# Mutating a minibinder against a Zymomonas mobilis XRE family regulator

The most distinctive residue of this site is a tryptophan near the target's N terminus, whose ring lies against two binder helices. The target is an XRE family transcriptional regulator from Zymomonas mobilis, and the binder is an 80-residue helical minibinder. All structures here are computed, and every effect on binding is judged from those models rather than measured.

Target sequence: MGTVKLTPELMAQAMAEVDWDKIDAMTDEDIEQQIADNPDAAPLLNEKQQIGGMIQIIRRKLEMSQKAFAENFHLSIHALRDWEQGRRKPEQGTLNYLYVIRDNPDIVLRTIKHAA

Starting binder: MNLTEVMAVFKDLDKDPEYSEHVKGASTDYGAKTLFRLLRRMGISGPEEATLDEVFDIMGFQEKDNPRLKKAVEILREVV

Co-folded model of the target and the binder:
Amino acid sequence: MGTVKLTPELMAQAMAEVDWDKIDAMTDEDIEQQIADNPDAAPLLNEKQQIGGMIQIIRRKLEMSQKAFAENFHLSIHALRDWEQGRRKPEQGTLNYLYVIRDNPDIVLRTIKHAA
Amino acid sequence: MNLTEVMAVFKDLDKDPEYSEHVKGASTDYGAKTLFRLLRRMGISGPEEATLDEVFDIMGFQEKDNPRLKKAVEILREVV
């Protein structure tokens, strides 16, 4: 055996098998049922890990250390470390704040600087 | 490579008994749904808009405490 690499033709065939409309339509109930039916194929990332990955990407795109990110956005460094490792997820209000940071980091920094 | 191409690779690898055990969590439609949700949380509107670097970043951030993910990412890096 050896490492298999997809030819352009095999890639096109495999891409045709990915039906994003069907995938997008799946409900959480559909997902839970399919995991129960196929436990060895459970998704590689749970929700906490997905959120942790998002936070790391936001922070790294801003070129900030965890310490700098926590200081600039007035977050607990301890909580930030837990979130990024997928150990726990932020409360919904904090998660919404993180979404606003993701989309508008400069506006957030200006706003909280003026409020201080 | 975008997320559709990554999914195509995982679906093909799942057909190979050597790799199937390690990629099943990424190759299924519901596995793809979880990656799609992560893209949406990142503000990326669709699977065609994610770059390979973004896909590796998304998958790689959680590798330390997730040996299944770590193995799947290693395999993906070897075949792309």

Each variant is made from the parent, meaning the best design so far. Mutations always refer to the binder.

## Thr4Asn

Thr4, in helix 1, touches target Met15 and hydrogen-bonds to the tryptophan, Trp20. The variant's predicted affinity for the target is maintained. Asparagine keeps both interactions, so either small polar residue seems adequate. The parent is unchanged.

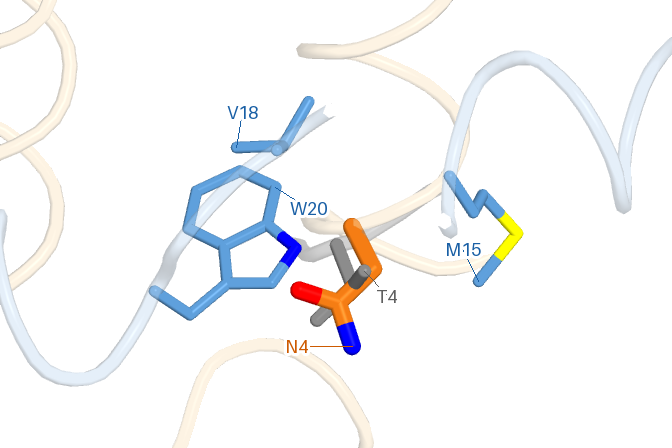
Thr4Asn beside target Met15, Val18 and Trp20, with the old side chain gray, the new one orange and target residues blue. These views use one predicted model apiece and draw its polar contacts as dashes; the text follows the consensus of the predictions, so the two can differ.

## Asp29Trp/Ala32Leu

In helix 3, Asp29 forms a salt bridge with target Lys22 and touches Ile23, while Ala32 sits against target Trp20 and Ile23. For this variant, the modelled affinity declines. No reliable pose emerges, so lost charge pairing and crowding are only possible explanations.

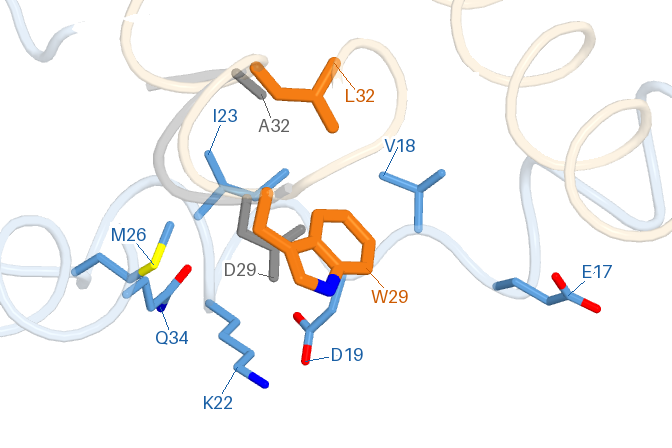
Asp29Trp/Ala32Leu with target Lys22, Ile23 and Met26.

## Ala8Val/Lys24Trp

Ala8 in helix 1 rests on target Ala14 and Met15, and Lys24 in helix 2 touches target Ala41. The computed verdict is a loss. The binder cannot be placed with confidence, and neither enlargement can be blamed alone.

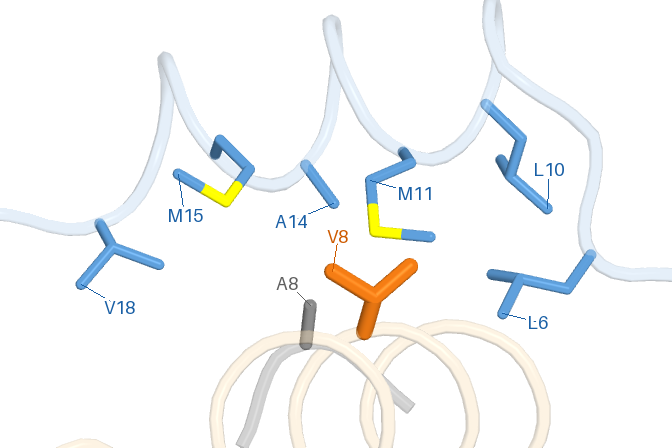
Ala8Val with target Met11, Ala14 and Met15.

## Asp12Ile/Glu54Asp

Asp12 in helix 1 only grazes target Val4 and Leu6, and Glu54 in helix 4 has no lasting target contact. Predicted binding goes up sharply, and this variant becomes the parent. Ile12 nestles among target Leu6, Leu10, Met11 and Ala14, while Asp54 makes no steady contact. Removing a carboxylate from beside a hydrophobic patch plausibly helps, although the two mutations are not tested separately.

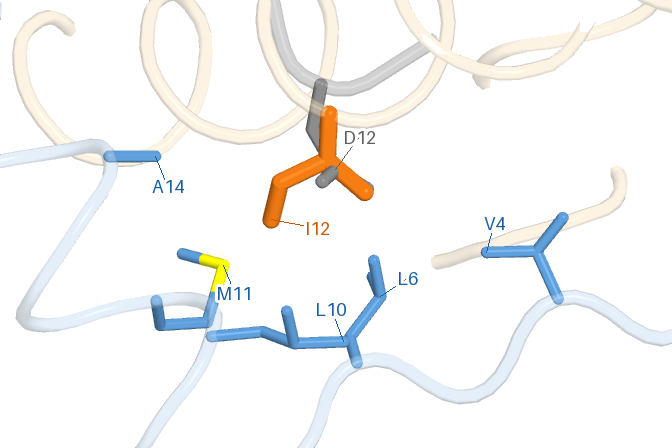
Asp12Ile with target Leu6, Leu10, Met11 and Ala14.

## Asp29Arg

This mutation reverses the charge of Asp29, the partner of target Lys22. It is predicted to be affinity-reducing. Arginine still touches target Ile23, but the salt bridge is gone. A new one between binder Arg68 and target Asp40 apparently does not compensate.

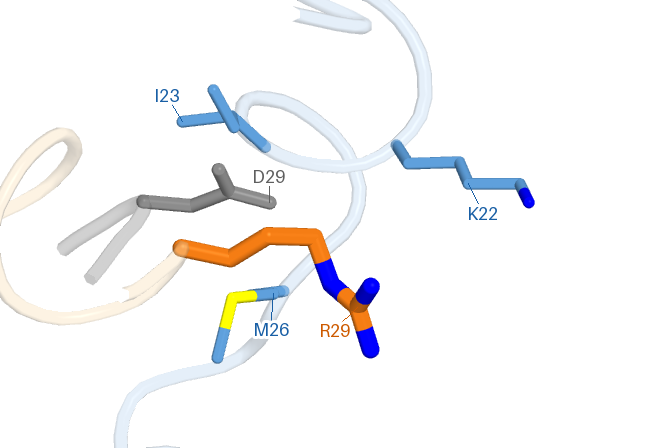
Asp29Arg with target Lys22, Ile23 and Met26.

## Pro47Ile

Pro47 lies in a loop and leans on target Trp20. The variant's expected affinity for the target decreases. Isoleucine touches the same ring, so the contacts do not explain the drop. Proline's rigidity may help shape the loop.

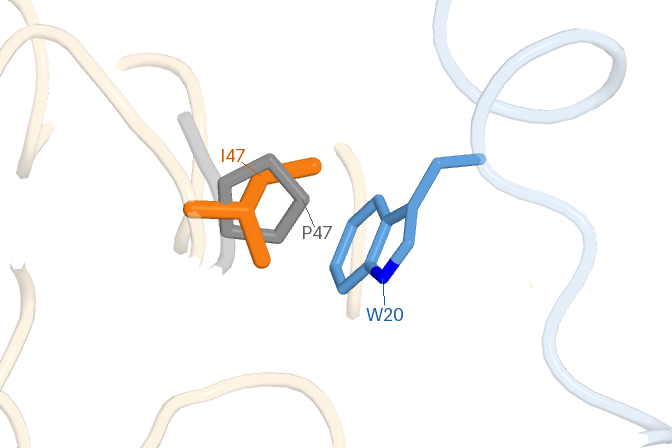
Pro47Ile with target Trp20.

## Asp29Phe

Here an aromatic ring replaces the acid next to target Lys22 and Ile23. For Asp29Phe, the computed affinity declines. Phenylalanine finds no stable partner on the target. Both single substitutions at this position lose the salt bridge, which suggests that the negative charge matters.

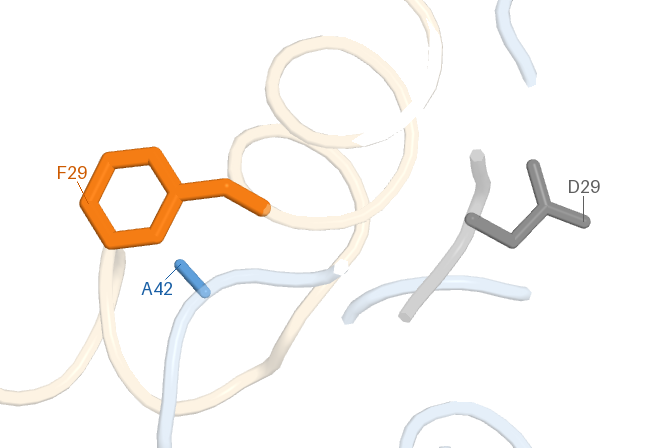
Asp29Phe with target Ala42, the old binder laid onto the new pose.

## Glu5Gly/Glu78Phe

Glu5 in helix 1 lies against target Met11 and Met15, while Glu78 in helix 5 just brushes target Gly2. The prediction comes out as a loss. Gly5 hardly reaches the methionines, and Phe78 makes no steady contact. Glycine may cost both packing and helix stability, but its effect is not isolated.

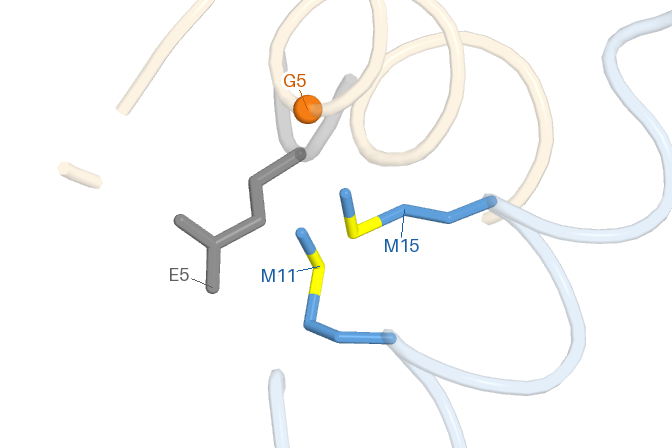
Glu5Gly with target Met11 and Met15.

## Thr34Ser/Leu69Glu

Thr34 in helix 3 skims target Pro43 and Gln50, and Leu69 in helix 5 skims target Leu44 and Leu45. Modelled binding stays put, as does the parent. Ser34 and Glu69 only graze target Leu44 and Ala42, respectively. Such marginal contacts probably leave little to lose.

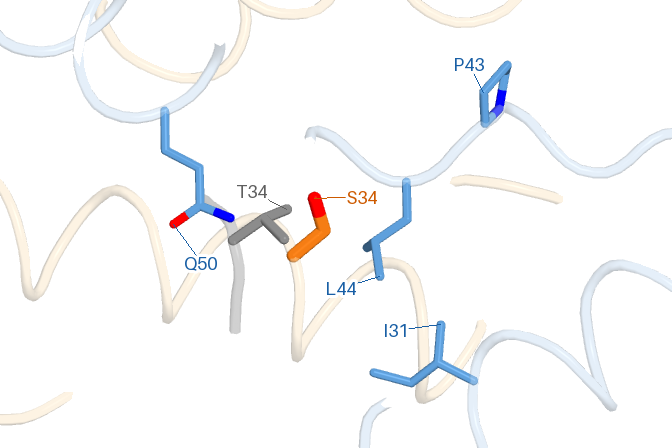
Thr34Ser with target Pro43, Leu44 and Gln50.

## Val9Met

Val9 in helix 1 contacts target Leu6 and Met11. The models mark this mutation as affinity-reducing. Methionine keeps only the Leu6 contact, and binder Ile12 loses its own contact with that leucine. The longer side chain likely disturbs a patch where compact valine fits.

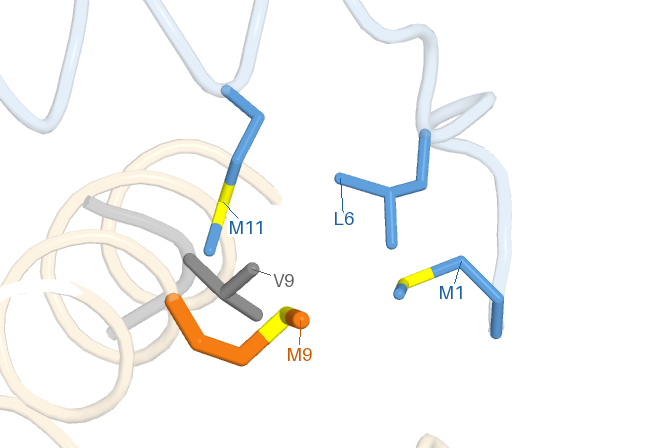
Val9Met with target Met1, Leu6 and Met11.

## Phe36Leu/Asp65Ile

Phe36 in helix 3 presses against target Trp20, whereas Asp65 in helix 4 has no steady partner. The variant's predicted affinity increases, making it the new parent. Leu36 stays on Trp20, Ile65 reaches target Leu45, and binder Asp57 gains a salt bridge to target Lys61. The added hydrophobic contact is a plausible cause, though either mutation could contribute.

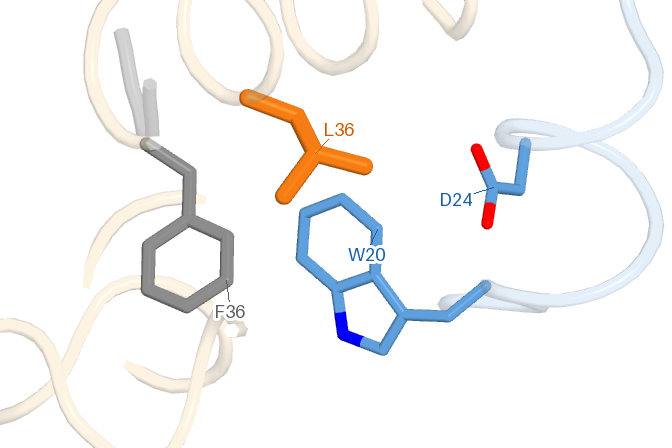
Phe36Leu with target Trp20 and Asp24.

## Tyr19Glu/Gly25Tyr

Loop residue Tyr19 touches target Met1, Gly2 and Val4 and hydrogen-bonds to the Gly2 backbone. Gly25 in helix 2 scarcely reaches target Asp40. The expected affinity holds steady, and the parent is kept. Glu19 retains the hydrogen bond but touches only Gly2, while Tyr25 rests on Asp40. These changes may be minor or may cancel.

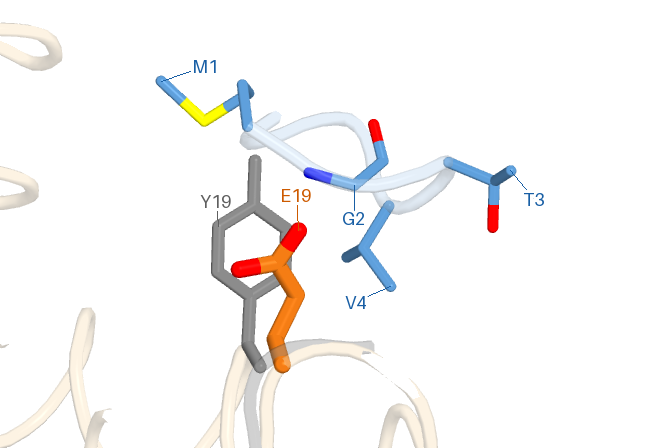
Tyr19Glu with target Met1, Gly2, Thr3 and Val4.

## Ile12Ala

Ile12 sits among target Leu6, Leu10, Met11 and Ala14. The computed verdict is neutral, so the parent keeps isoleucine. Alanine touches only Leu10, suggesting that bulk here is dispensable. Any earlier benefit at this position may owe more to removing aspartate than to adding packing.

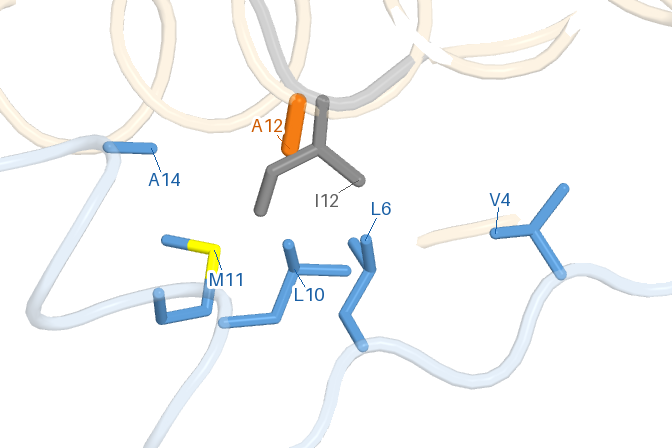
Ile12Ala with target Leu6, Leu10, Met11 and Ala14.

## Leu36Ile

Leu36 contacts target Trp20. Predicted binding stays level, and leucine is retained. Isoleucine also meets the ring, although binder Lys33 loses its salt bridge to target Asp24. The position seems to tolerate different hydrophobic shapes.

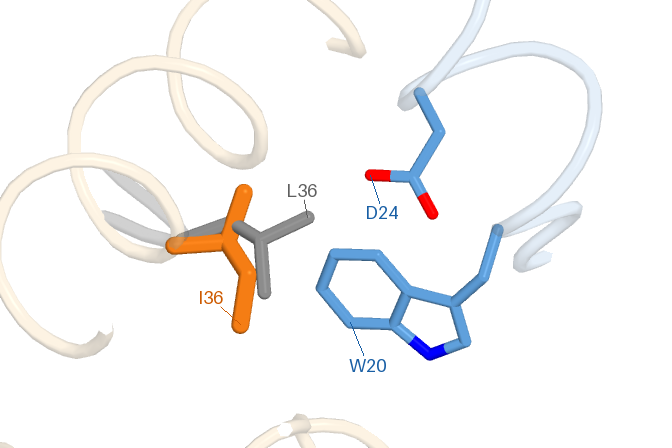
Leu36Ile with target Trp20 and Asp24.

## Lys11Arg/Tyr19Thr

Lys11 in helix 1 lies on target Val18, and Tyr19 holds the target's N terminus. The pair is modelled as affinity-neutral and is not carried forward. Arg11 keeps the Val18 contact, while Thr19 loses steady contact altogether. The tyrosine's grip therefore looks nonessential.

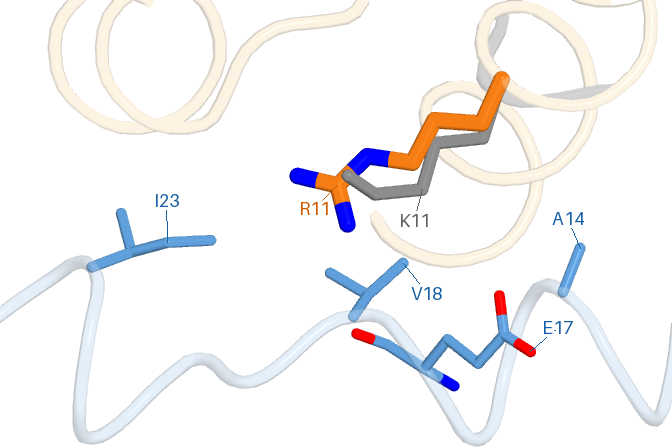
Lys11Arg with target Ala14, Glu17 and Val18.

## Asp57Ile

Binder Asp57 in helix 4 pairs with target Lys61 and touches the target's own Ile57. The variant's predicted affinity increases greatly, and it becomes the parent. The new isoleucine lies against Gly53, Gln56 and Ile57 of a target helix. Nonpolar packing over the space left by that glycine probably outweighs the lost salt bridge. Contacts also shift in binder helix 3, where Tyr30 and Lys33 now reach target Met26.

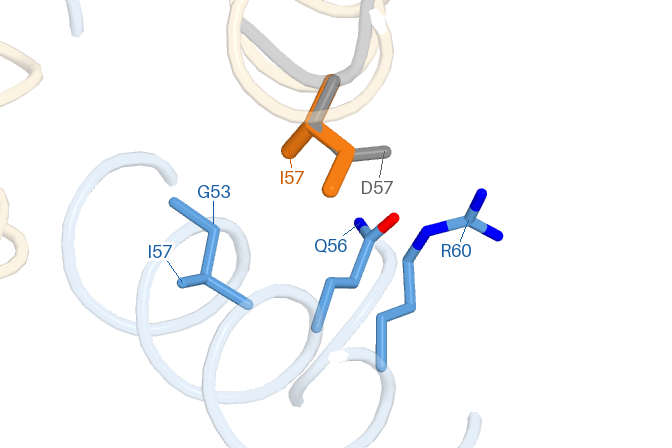
Asp57Ile with target Gly53, Gln56, Ile57 and Arg60, the old binder laid onto the new pose.

## Asp12Ile/Phe36Leu/Glu54Asp/Asp57Ile/Asp65Ile

The best design overall carries these five mutations. Its interface is confidently modelled, and its predicted binding is far better than that of the starting binder.

Final binder: MNLTEVMAVFKILDKDPEYSEHVKGASTDYGAKTLLRLLRRMGISGPEEATLDDVFIIMGFQEKINPRLKKAVEILREVV

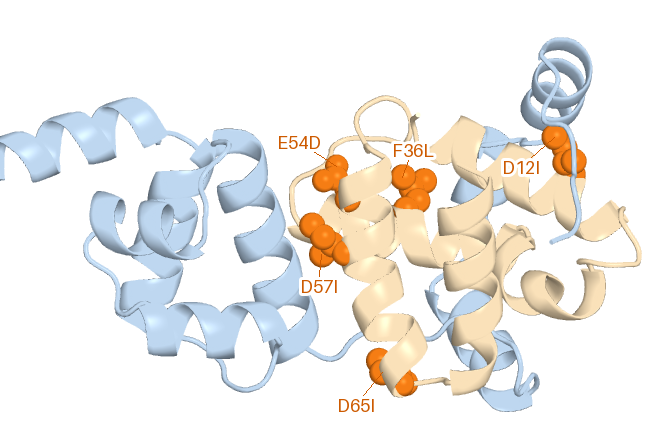
The final complex, with the target pale blue, the binder pale orange and side chains that differ from the start as orange spheres.

## What this target wants from a binder

The predictions favor nonpolar contact in three areas. Target Trp20 is surrounded by binder Leu3, Met7, Ala32, Leu36 and Pro47, with a hydrogen bond from threonine or asparagine at position 4. Isoleucine is tolerated at binder position 36 but is worse than proline at 47.

The target patch from Leu6 to Met15 suits compact residues on binder helix 1: Ala8, Val9, and isoleucine or alanine at 12. On helix 4, binder Ile57 against the target helix around Gly53 gives the clearest single predicted gain. Binder Ile65, which ends up against target Pro43, may add to this face.

Charge is favored selectively. Keep binder Asp29 opposite target Lys22. The final model also pairs binder Lys33 and Arg40 with target Asp24, and binder Arg37 with target Asp28, though no variant tests these pairs.

The models argue against aspartate at binder position 57, and probably at 12, and against methionine at 9. Glycine at 5 and extra bulk at 8, 24 or 32 also deserve caution, although that evidence comes only from paired mutations.